# Mutational analysis of a nanobody designed against methylated-DNA--protein-cysteine methyltransferase

A loop tryptophan, the only tryptophan in the target chain, lay among mostly helical residues at the site studied on methylated-DNA--protein-cysteine methyltransferase, a DNA repair protein. All structures and binding effects described here were computed, not measured.

Target sequence: MTKFTEDVLEIIKMIPSGKVMTYGQIAALANNPRGARQVSRILHSMSGKHNLPWHRVINSKGTISLTGEPGYIQAEMLSGEGIDVINKKIDLKKHLYKFD

Starting nanobody: EVQLVESGGRLVRTGGSLRLSCAASGRTSGVLLMGWFRQAPGKEREVVAAIQWNGDLTWHADFVKGRFTISRDNAKNTVYLQMNSLKPEDTAVYYCAAMQFGDSGYSAELYWGQGTQVTVSS

Folding the sequences together gives this model.
Amino acid sequence: MTKFTEDVLEIIKMIPSGKVMTYGQIAALANNPRGARQVSRILHSMSGKHNLPWHRVINSKGTISLTGEPGYIQAEMLSGEGIDVINKKIDLKKHLYKFD
Amino acid sequence: EVQLVESGGRLVRTGGSLRLSCAASGRTSGVLLMGWFRQAPGKEREVVAAIQWNGDLTWHADFVKGRFTISRDNAKNTVYLQMNSLKPEDTAVYYCAAMQFGDSGYSAELYWGQGTQVTVSS
């Protein structure tokens, strides 16, 4: 595994219940601020194997990218953690997890 | 190609209990979570509960909170829905579903069982 991939996995695992992070935020914290697409690929290939809280990762607009019922499931999982989700949108001012 | 077979749906009285089972077989690698959904006549299908395939995280819809519990038996590749304090409003076809991410970075797929009927009489 590359260092970037190891860092991304560790960052995602740290997202607490009731908080979210964006793909770009994670990429930047893993020292590749242009790596949002790569974060998405890591999430897709490794979420099952590593039991990642994939539902806590959303795009920079504060929206859930998954379409259809999978996106609805993600929204329901976040709502169950106390996150306000309206039309797949989340208020990042309230719910974004910040390291310091 | 994960294959899901639900069982356990039947007629029960208000206040009764029922356990649904969903046995998973075939290609289970890549499954992220399993869930229970329900669809009452004339209504949209709604998520009831979900559980991580390889972990302990669970989620339950507010309308079943405290009454329904999702669980998993790792040895049997089986997910359960324990349904207590049943109400006539819980009458629906209950579906088991498995979710996997698709090929793209922003897609996922659901694989469905055929459903099992739960009917709650007064």

Numbering is sequential along each chain. In the starting model, target Trp54 was contacted by the binder's Leu32 and Leu33 in CDR1 and Met99 and Phe101 in CDR3. Binder Tyr106 reached target Tyr23, Ser40 and Ser65, while binder Leu110 and several framework residues covered the target helix bearing Glu69 and Ile73. Each mutant was compared with the parent sequence, meaning the best design up to that point.

## 1. G105P

Predicted binding verdict for G105P in the binder: improved. In CDR3, the Gly105 backbone had hydrogen-bonded to target Ser40 and His44. Proline instead rested against target Arg37, and the backbone of binder Tyr106 took up a bond to Ser40. The ring may have helped by adding packing surface and restricting the loop. The mutation was kept.

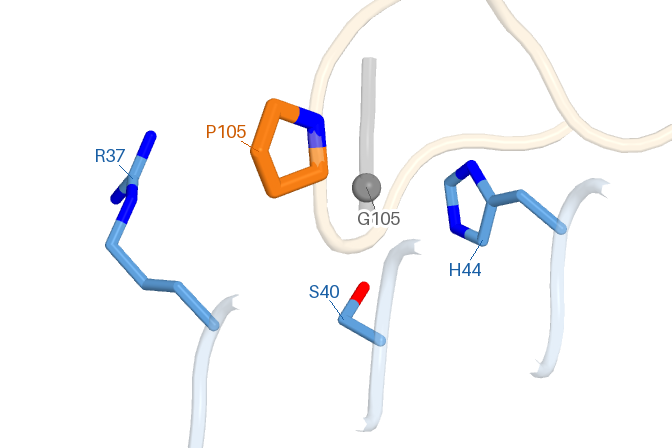
G105P, with the old residue in gray, the new side chain in orange and target Arg37, Ser40 and His44 in blue. Dashes in these pictures mark polar contacts in a single prediction; the discussion ignores those that don't recur across predictions.

## 2. L32I and S107T

According to the prediction, the L32I/S107T mutant bound the target better than the parent sequence. Ile32 kept leucine's contacts with target Ser47 and Trp54, and Thr107 in CDR3, like serine, only grazed target His44 and Leu66. Elsewhere, binder Val47 and Met99 gained packing against target Tyr72 and Ile73, respectively. The local contacts did not reveal which mutation helped. Both were carried forward.

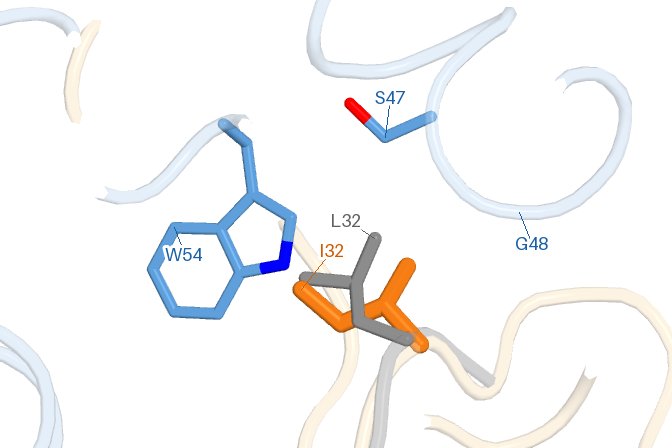
L32I beside target Ser47, Gly48 and Trp54.

## 3. F101V and E109Q

Against the parent sequence, F101V with E109Q was predicted to give a much poorer binder. Phe101 had spanned target Leu43, His44, Ser47 and Trp54, whereas valine reached only His44. Binder position 109, also in CDR3, lost just a marginal contact with target Pro70. Removal of the aromatic ring was the likelier cause, although it was not tested alone. Neither mutation was kept.

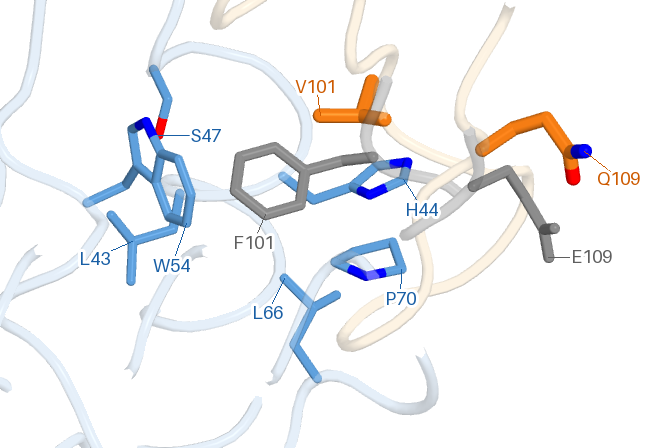
F101V and E109Q with target Leu43, His44, Ser47, Trp54, Leu66 and Pro70.

## 4. W59N and F101Q

The computed verdict on W59N with F101Q was that binding worsened greatly. In CDR2, Asn59 shifted tryptophan's packing and hydrogen bond from target Glu76 to Met77. Gln101 touched target His44 and bonded to its backbone, but gave up Leu43, Ser47 and Trp54. New polar contacts apparently could not replace the surface of the aromatic rings, and the mutant was discarded.

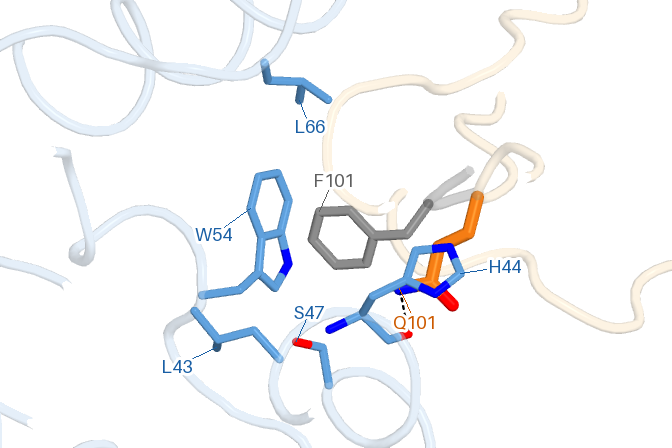
F101Q among target Leu43, His44, Ser47, Trp54 and Leu66.

## 5. Y106D

According to the prediction, Y106D bound worse than the parent sequence. Tyrosine had lain against target Tyr23, Arg37, Ser40 and Ser65. Aspartate hydrogen-bonded to target Ser65 and, backbone to backbone, to Thr67, but packed against Ser65 alone. The short, charged side chain probably covered too little of this patch. Tyr106 was retained.

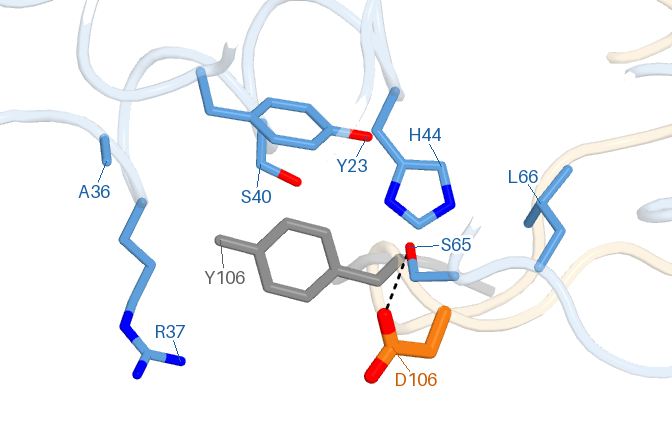
Y106D with nearby target residues, including Tyr23, Arg37, Ser40 and Ser65.

## 6. L33V and L57R

Relative to the parent sequence, L33V with L57R was predicted to yield a better binder. Leu33 had contacted target Met77 in the parent, whereas Val33 met Trp54. Framework packing also widened, with binder Phe37 reaching target Glu69 and binder Val47 reaching target Ile73 and Glu76, although binder Trp59 let go of Glu76.

In CDR2, Arg57 replaced a leucine that had made little contact and placed a positive charge near target Arg56, normally an unfavorable pairing. Repacking may have outweighed that repulsion, but the two effects were not separated. Both mutations were kept.

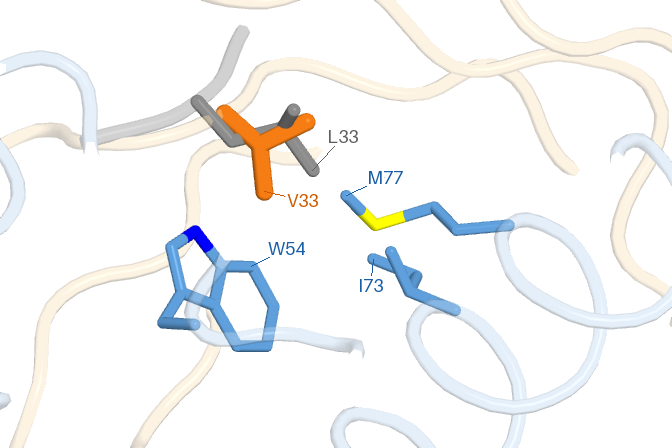
L33V near target Trp54, Ile73 and Met77.

## 7. G102R and S104R

Predicted binding verdict for G102R with S104R: steady. Both CDR3 positions bonded to target His44 through the binder's backbone before and after mutation. Such bonds need no particular side chain, which may explain why the arginines were tolerated. The parent sequence was retained.

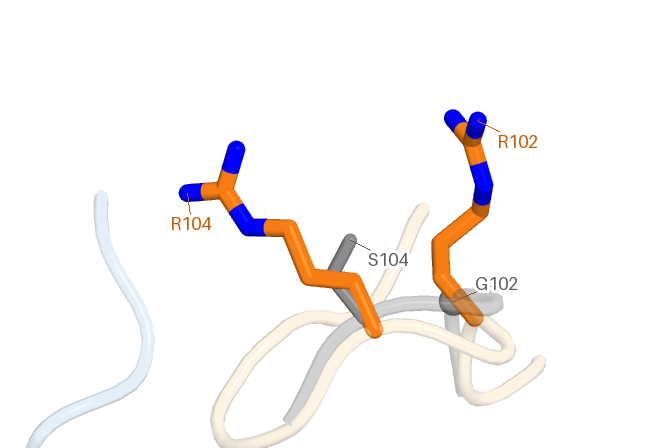
G102R and S104R, with no target residue close enough to be drawn.

## 8. G102E and Y106L

In the prediction, the G102E/Y106L mutant bound far worse than the parent sequence. Glu102 preserved the backbone bond to target His44. Leu106 still touched target Tyr23, Ser40 and Ser65, but lost the packing against Arg37 and the hydrogen bonds to Ala36, Arg37 and Ser40. These losses pointed to position 106, though a cost from the added negative charge was not excluded. Both mutations were dropped.

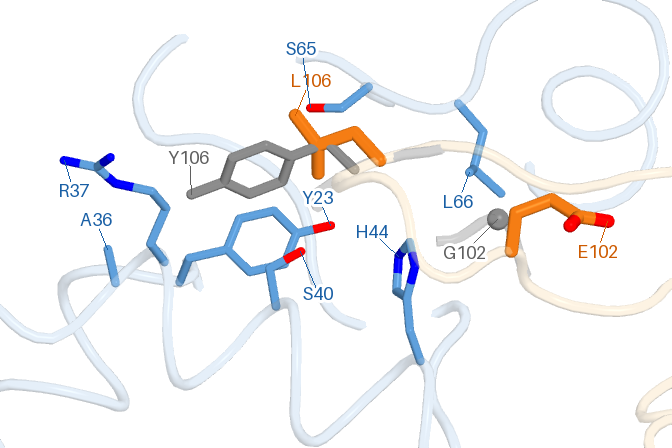
Y106L and G102E with target residues including Tyr23, Ala36, Arg37, Ser40 and His44.

## 9. W59Y and Y106W

Against the parent sequence, W59Y with Y106W was predicted to leave binding unchanged. Tyr59 maintained contact with target Met77 and a hydrogen bond to Glu81. Trp106 covered the same target residues as tyrosine, though without its bonds to the Ala36 and Arg37 backbones. Broad aromatic coverage thus seemed more important than those bonds. Neither mutation was adopted.

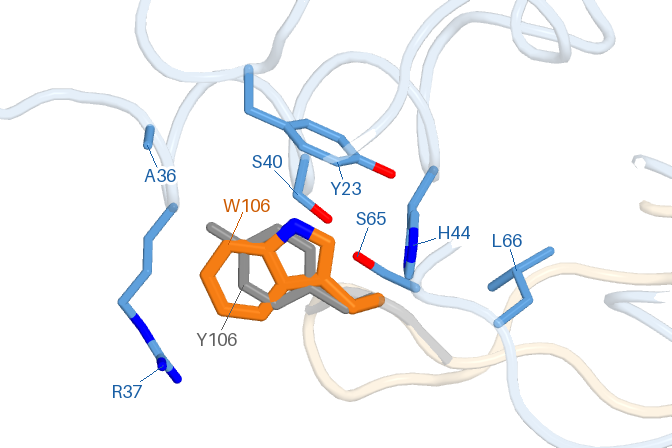
Y106W against the target patch that includes Tyr23, Arg37, Ser40 and Ser65.

## 10. I32L

The computed verdict on I32L was that binding held steady. Restoring the original leucine traded contact with target Trp54 for contact with Ser47, suggesting that either isomer suited this position in the current background. Ile32 stayed.

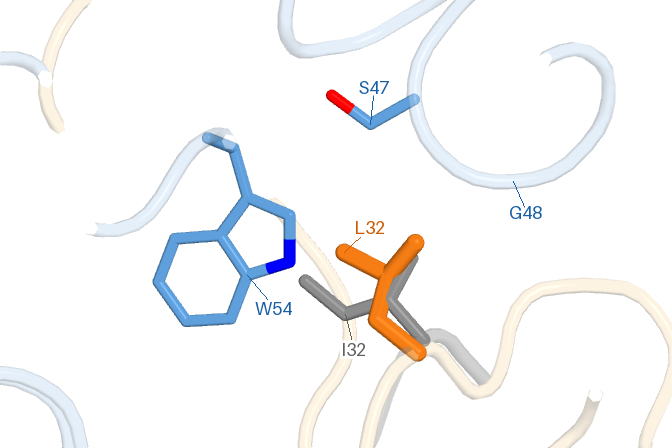
I32L beside target Ser47, Gly48 and Trp54.

## 11. G102L

According to the prediction, G102L bound no differently from the parent sequence. The backbone bond to target His44 persisted, and leucine added no packing. Binder Tyr106 lost its bond to target Ala36 without evident cost. Gly102 was retained.

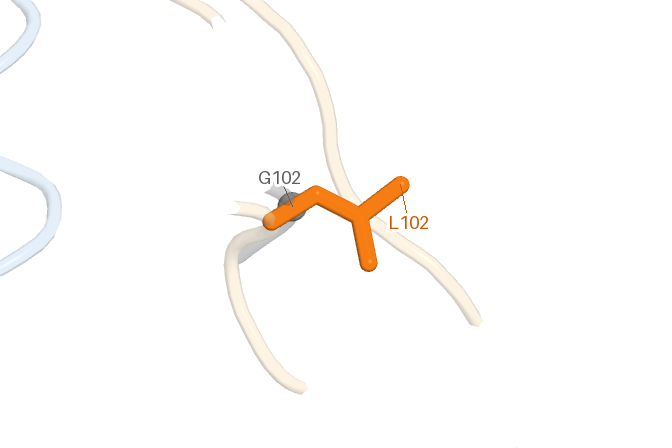
G102L, with no target residue near enough to be shown.

## 12. F101W and G102A

Compared with the parent sequence, F101W with G102A was predicted to make a poorer binder. Trp101 kept phenylalanine's contacts, added target Ser47 and Leu66, and bonded to the Leu43 backbone, while Ala102 still bonded to target His44. However, binder Ser104 and Tyr106 lost bonds to target His44 and Ala36, respectively. The larger ring may have disturbed the surrounding loop despite its extra contacts. The pair was rejected.

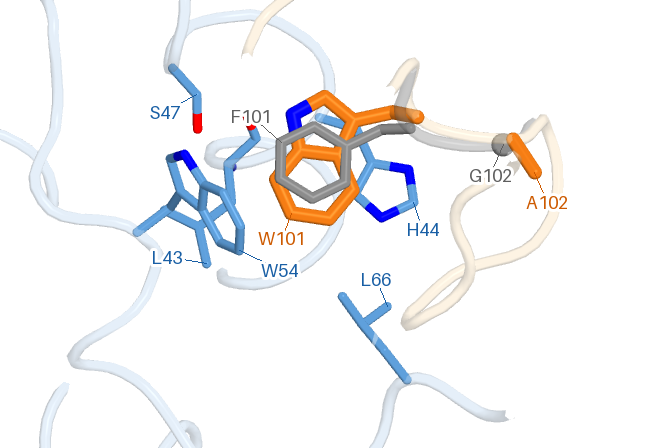
F101W and G102A with target Leu43, His44, Ser47, Trp54 and Leu66.

## 13. I32L and W59Y

Predicted binding verdict for I32L with W59Y: steady. Leu32 touched target Ser47 as well as Trp54, and Tyr59 reproduced tryptophan's contact with target Met77 and its bond to Glu81. Both substitutions conserved side-chain character, which probably accounted for their tolerance. Neither was carried forward.

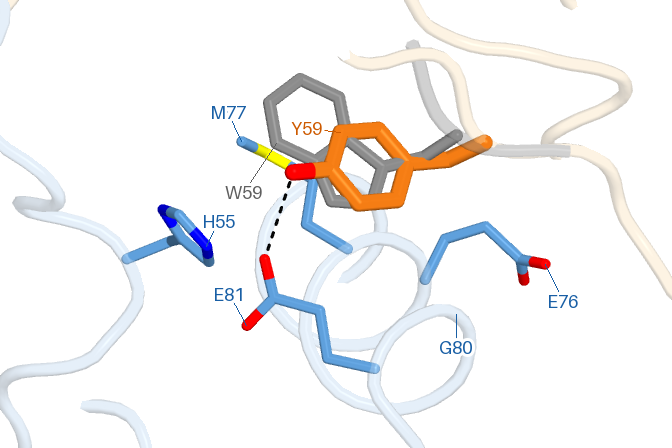
W59Y near target His55, Glu76, Met77, Gly80 and Glu81.

## 14. A50R and L110A

As modelled, the A50R/L110A mutant bound far worse than the parent sequence. Leu110 in CDR3 had covered target Glu69, Pro70 and Ile73, but alanine reached only Pro70. Arg50 in CDR2 made fuller contact with target Ile73 than alanine had, yet binder Arg45 lost its salt bridge to target Glu69, and binder Val47 separated from target Tyr72 and Ile73. Lost bulk at 110, added bulk at 50, or both could have unsettled the fit along this helix. The mutant was discarded.

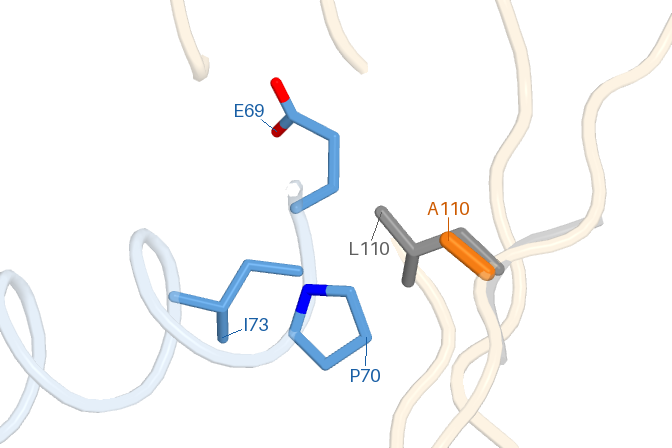
L110A facing target Glu69, Pro70 and Ile73.

## 15. M99N and F101W

Against the parent sequence, M99N with F101W was predicted to leave a much poorer binder. Met99 had bridged target Trp54 and Pro70, and Phe101 had contacted target Leu43, His44 and Trp54. The mutant could not be placed reliably on the target, so its contacts offered no explanation. A short polar residue at 99 may have suited this nonpolar surface poorly. Neither mutation was kept.

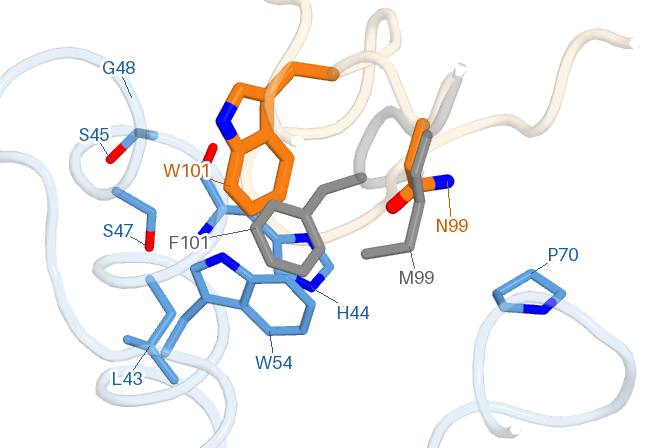
F101W and M99N, laid onto the earlier design's pose, with target residues including Leu43, His44, Trp54 and Pro70.

## 16. L110R

The computed verdict on L110R was that binding worsened sharply. Arg110 formed a salt bridge with target Glu69 in place of leucine's packing against Glu69, Pro70 and Ile73. The binder shifted, its Arg45 lost the existing bridge to that glutamate, and its Phe37 and Val47 left target Ile73. One ion pair apparently just replaced another at the expense of nonpolar contact. Leu110 was retained.

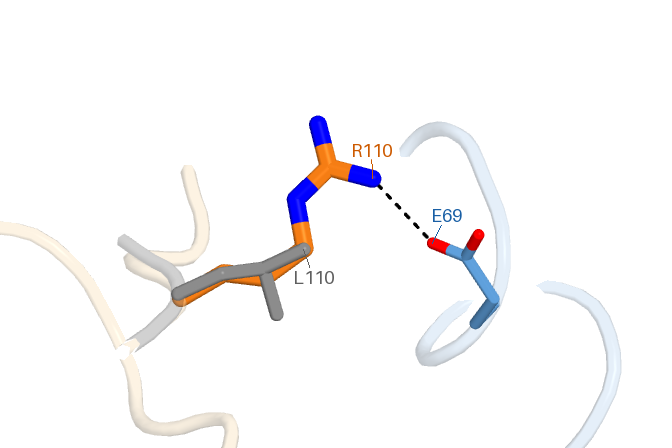
L110R and target Glu69, with the old binder laid onto the new pose.

## 17. P105K and Y106K

According to the prediction, the P105K/Y106K mutant bound far worse than the parent sequence. Pro105 had rested against target Arg37 and Arg41, adjoining the patch covered by binder Tyr106. Both lysines made only glancing contacts, and binder Gly102 and Ser104 lost their bonds to target His44. Lost ring packing and repulsion from the target's arginines were both plausible causes. The mutant was rejected.

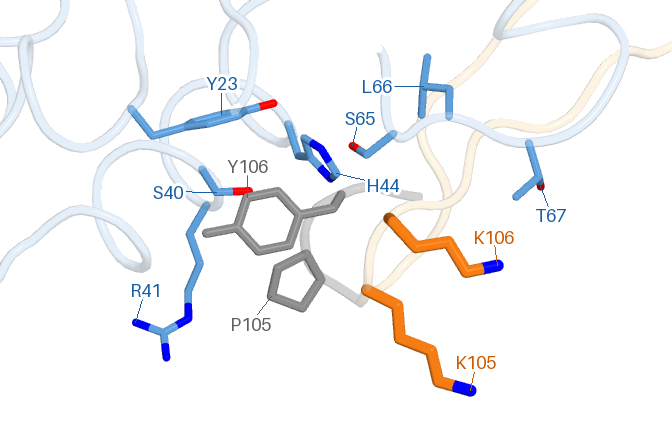
Y106K and P105K with target residues including Tyr23, Ser40, Arg41, His44 and Ser65.

## 18. Y106D

Against the updated parent sequence, Y106D was again predicted to give a poorer binder. Aspartate offered only a hydrogen bond to target Ser65 in exchange for tyrosine's packing and its bonds to target Ala36, Arg37 and Ser40. It formed no salt bridge with the target's arginines, and the mutation was dropped.

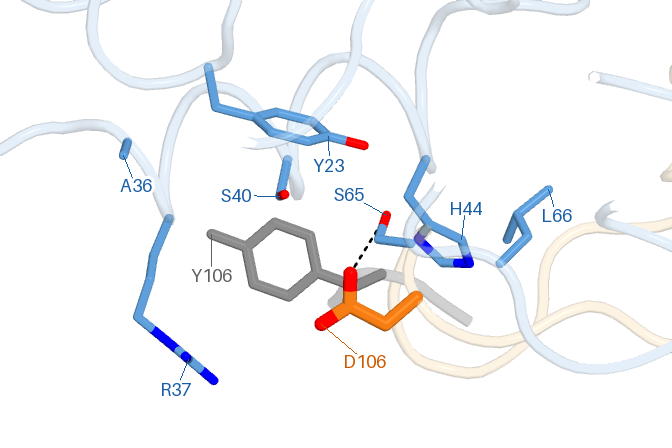
Y106D with target residues including Tyr23, Ala36, Arg37, Ser40 and Ser65.

## 19. Q52L

Predicted binding verdict for Q52L in the binder: greatly worsened. Gln52 in CDR2 had only brushed target Asn51, whereas leucine packed against Trp54 and Met77. Despite this and other new contacts, binder Val47 lost target Tyr72, Ile73 and Glu76. The leucine may have gained its contacts at the cost of the framework's fit. Gln52 was retained.

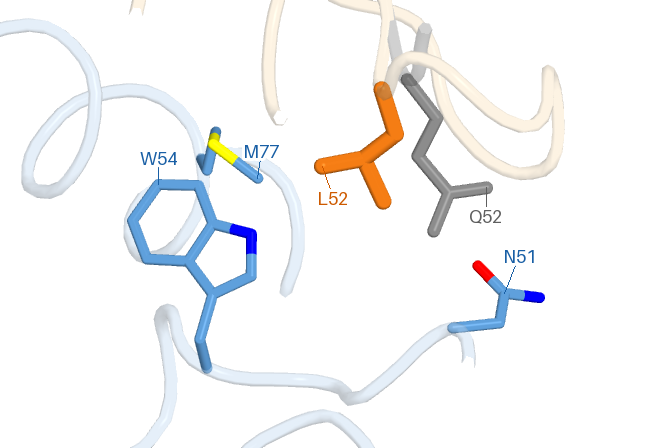
Q52L near target Asn51, Trp54 and Met77.

## Final design and target preferences

The best design was mutant 6, which carried L32I, L33V, L57R, G105P and S107T. It was predicted to bind far better than the starting nanobody, and its interface was modelled with confidence.

Final sequence: EVQLVESGGRLVRTGGSLRLSCAASGRTSGVIVMGWFRQAPGKEREVVAAIQWNGDRTWHADFVKGRFTISRDNAKNTVYLQMNSLKPEDTAVYYCAAMQFGDSPYTAELYWGQGTQVTVSS

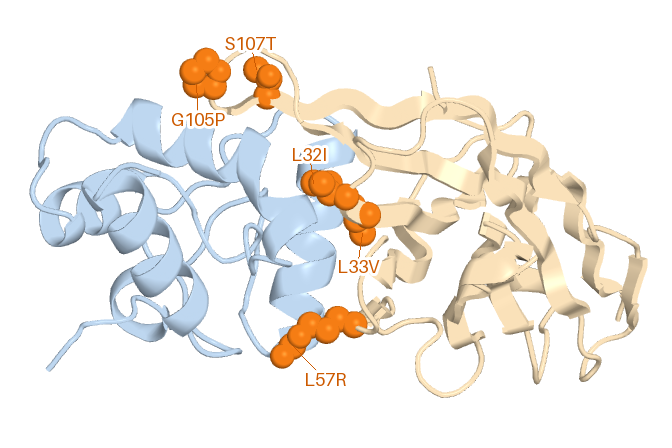
The final complex, with the target in pale blue, the binder in pale orange and side chains that differ from the start as orange spheres.

The predictions favored an interface carried largely by aromatic and nonpolar CDR3 residues. Binder position 101 did best as phenylalanine against target Leu43, His44 and Trp54. Smaller, polar and larger replacements all fared worse, although each came with a second mutation. Position 106 favored a large aromatic, tyrosine or tryptophan, across target Tyr23, Arg37, Ser40 and Ser65, preceded by proline at 105. Position 110 favored leucine against target Glu69, Pro70 and Ile73.

The favored arrangement also placed the binder's nonpolar residues 32, 33 and 99 around target Trp54, with an aromatic hydrogen-bond donor at 59 beside target Met77 and Glu81. Binder Phe37, Arg45 and Val47 held the target helix from Glu69 to Glu76. Binder positions 102 and 104 reached target His44 through the backbone and accepted some large side chains without benefit.

The predictions argued against charged residues at binder positions 106 and 110, against leucine at 52, and more generally against any new contact obtained by disturbing the CDR3 loop or the framework packing.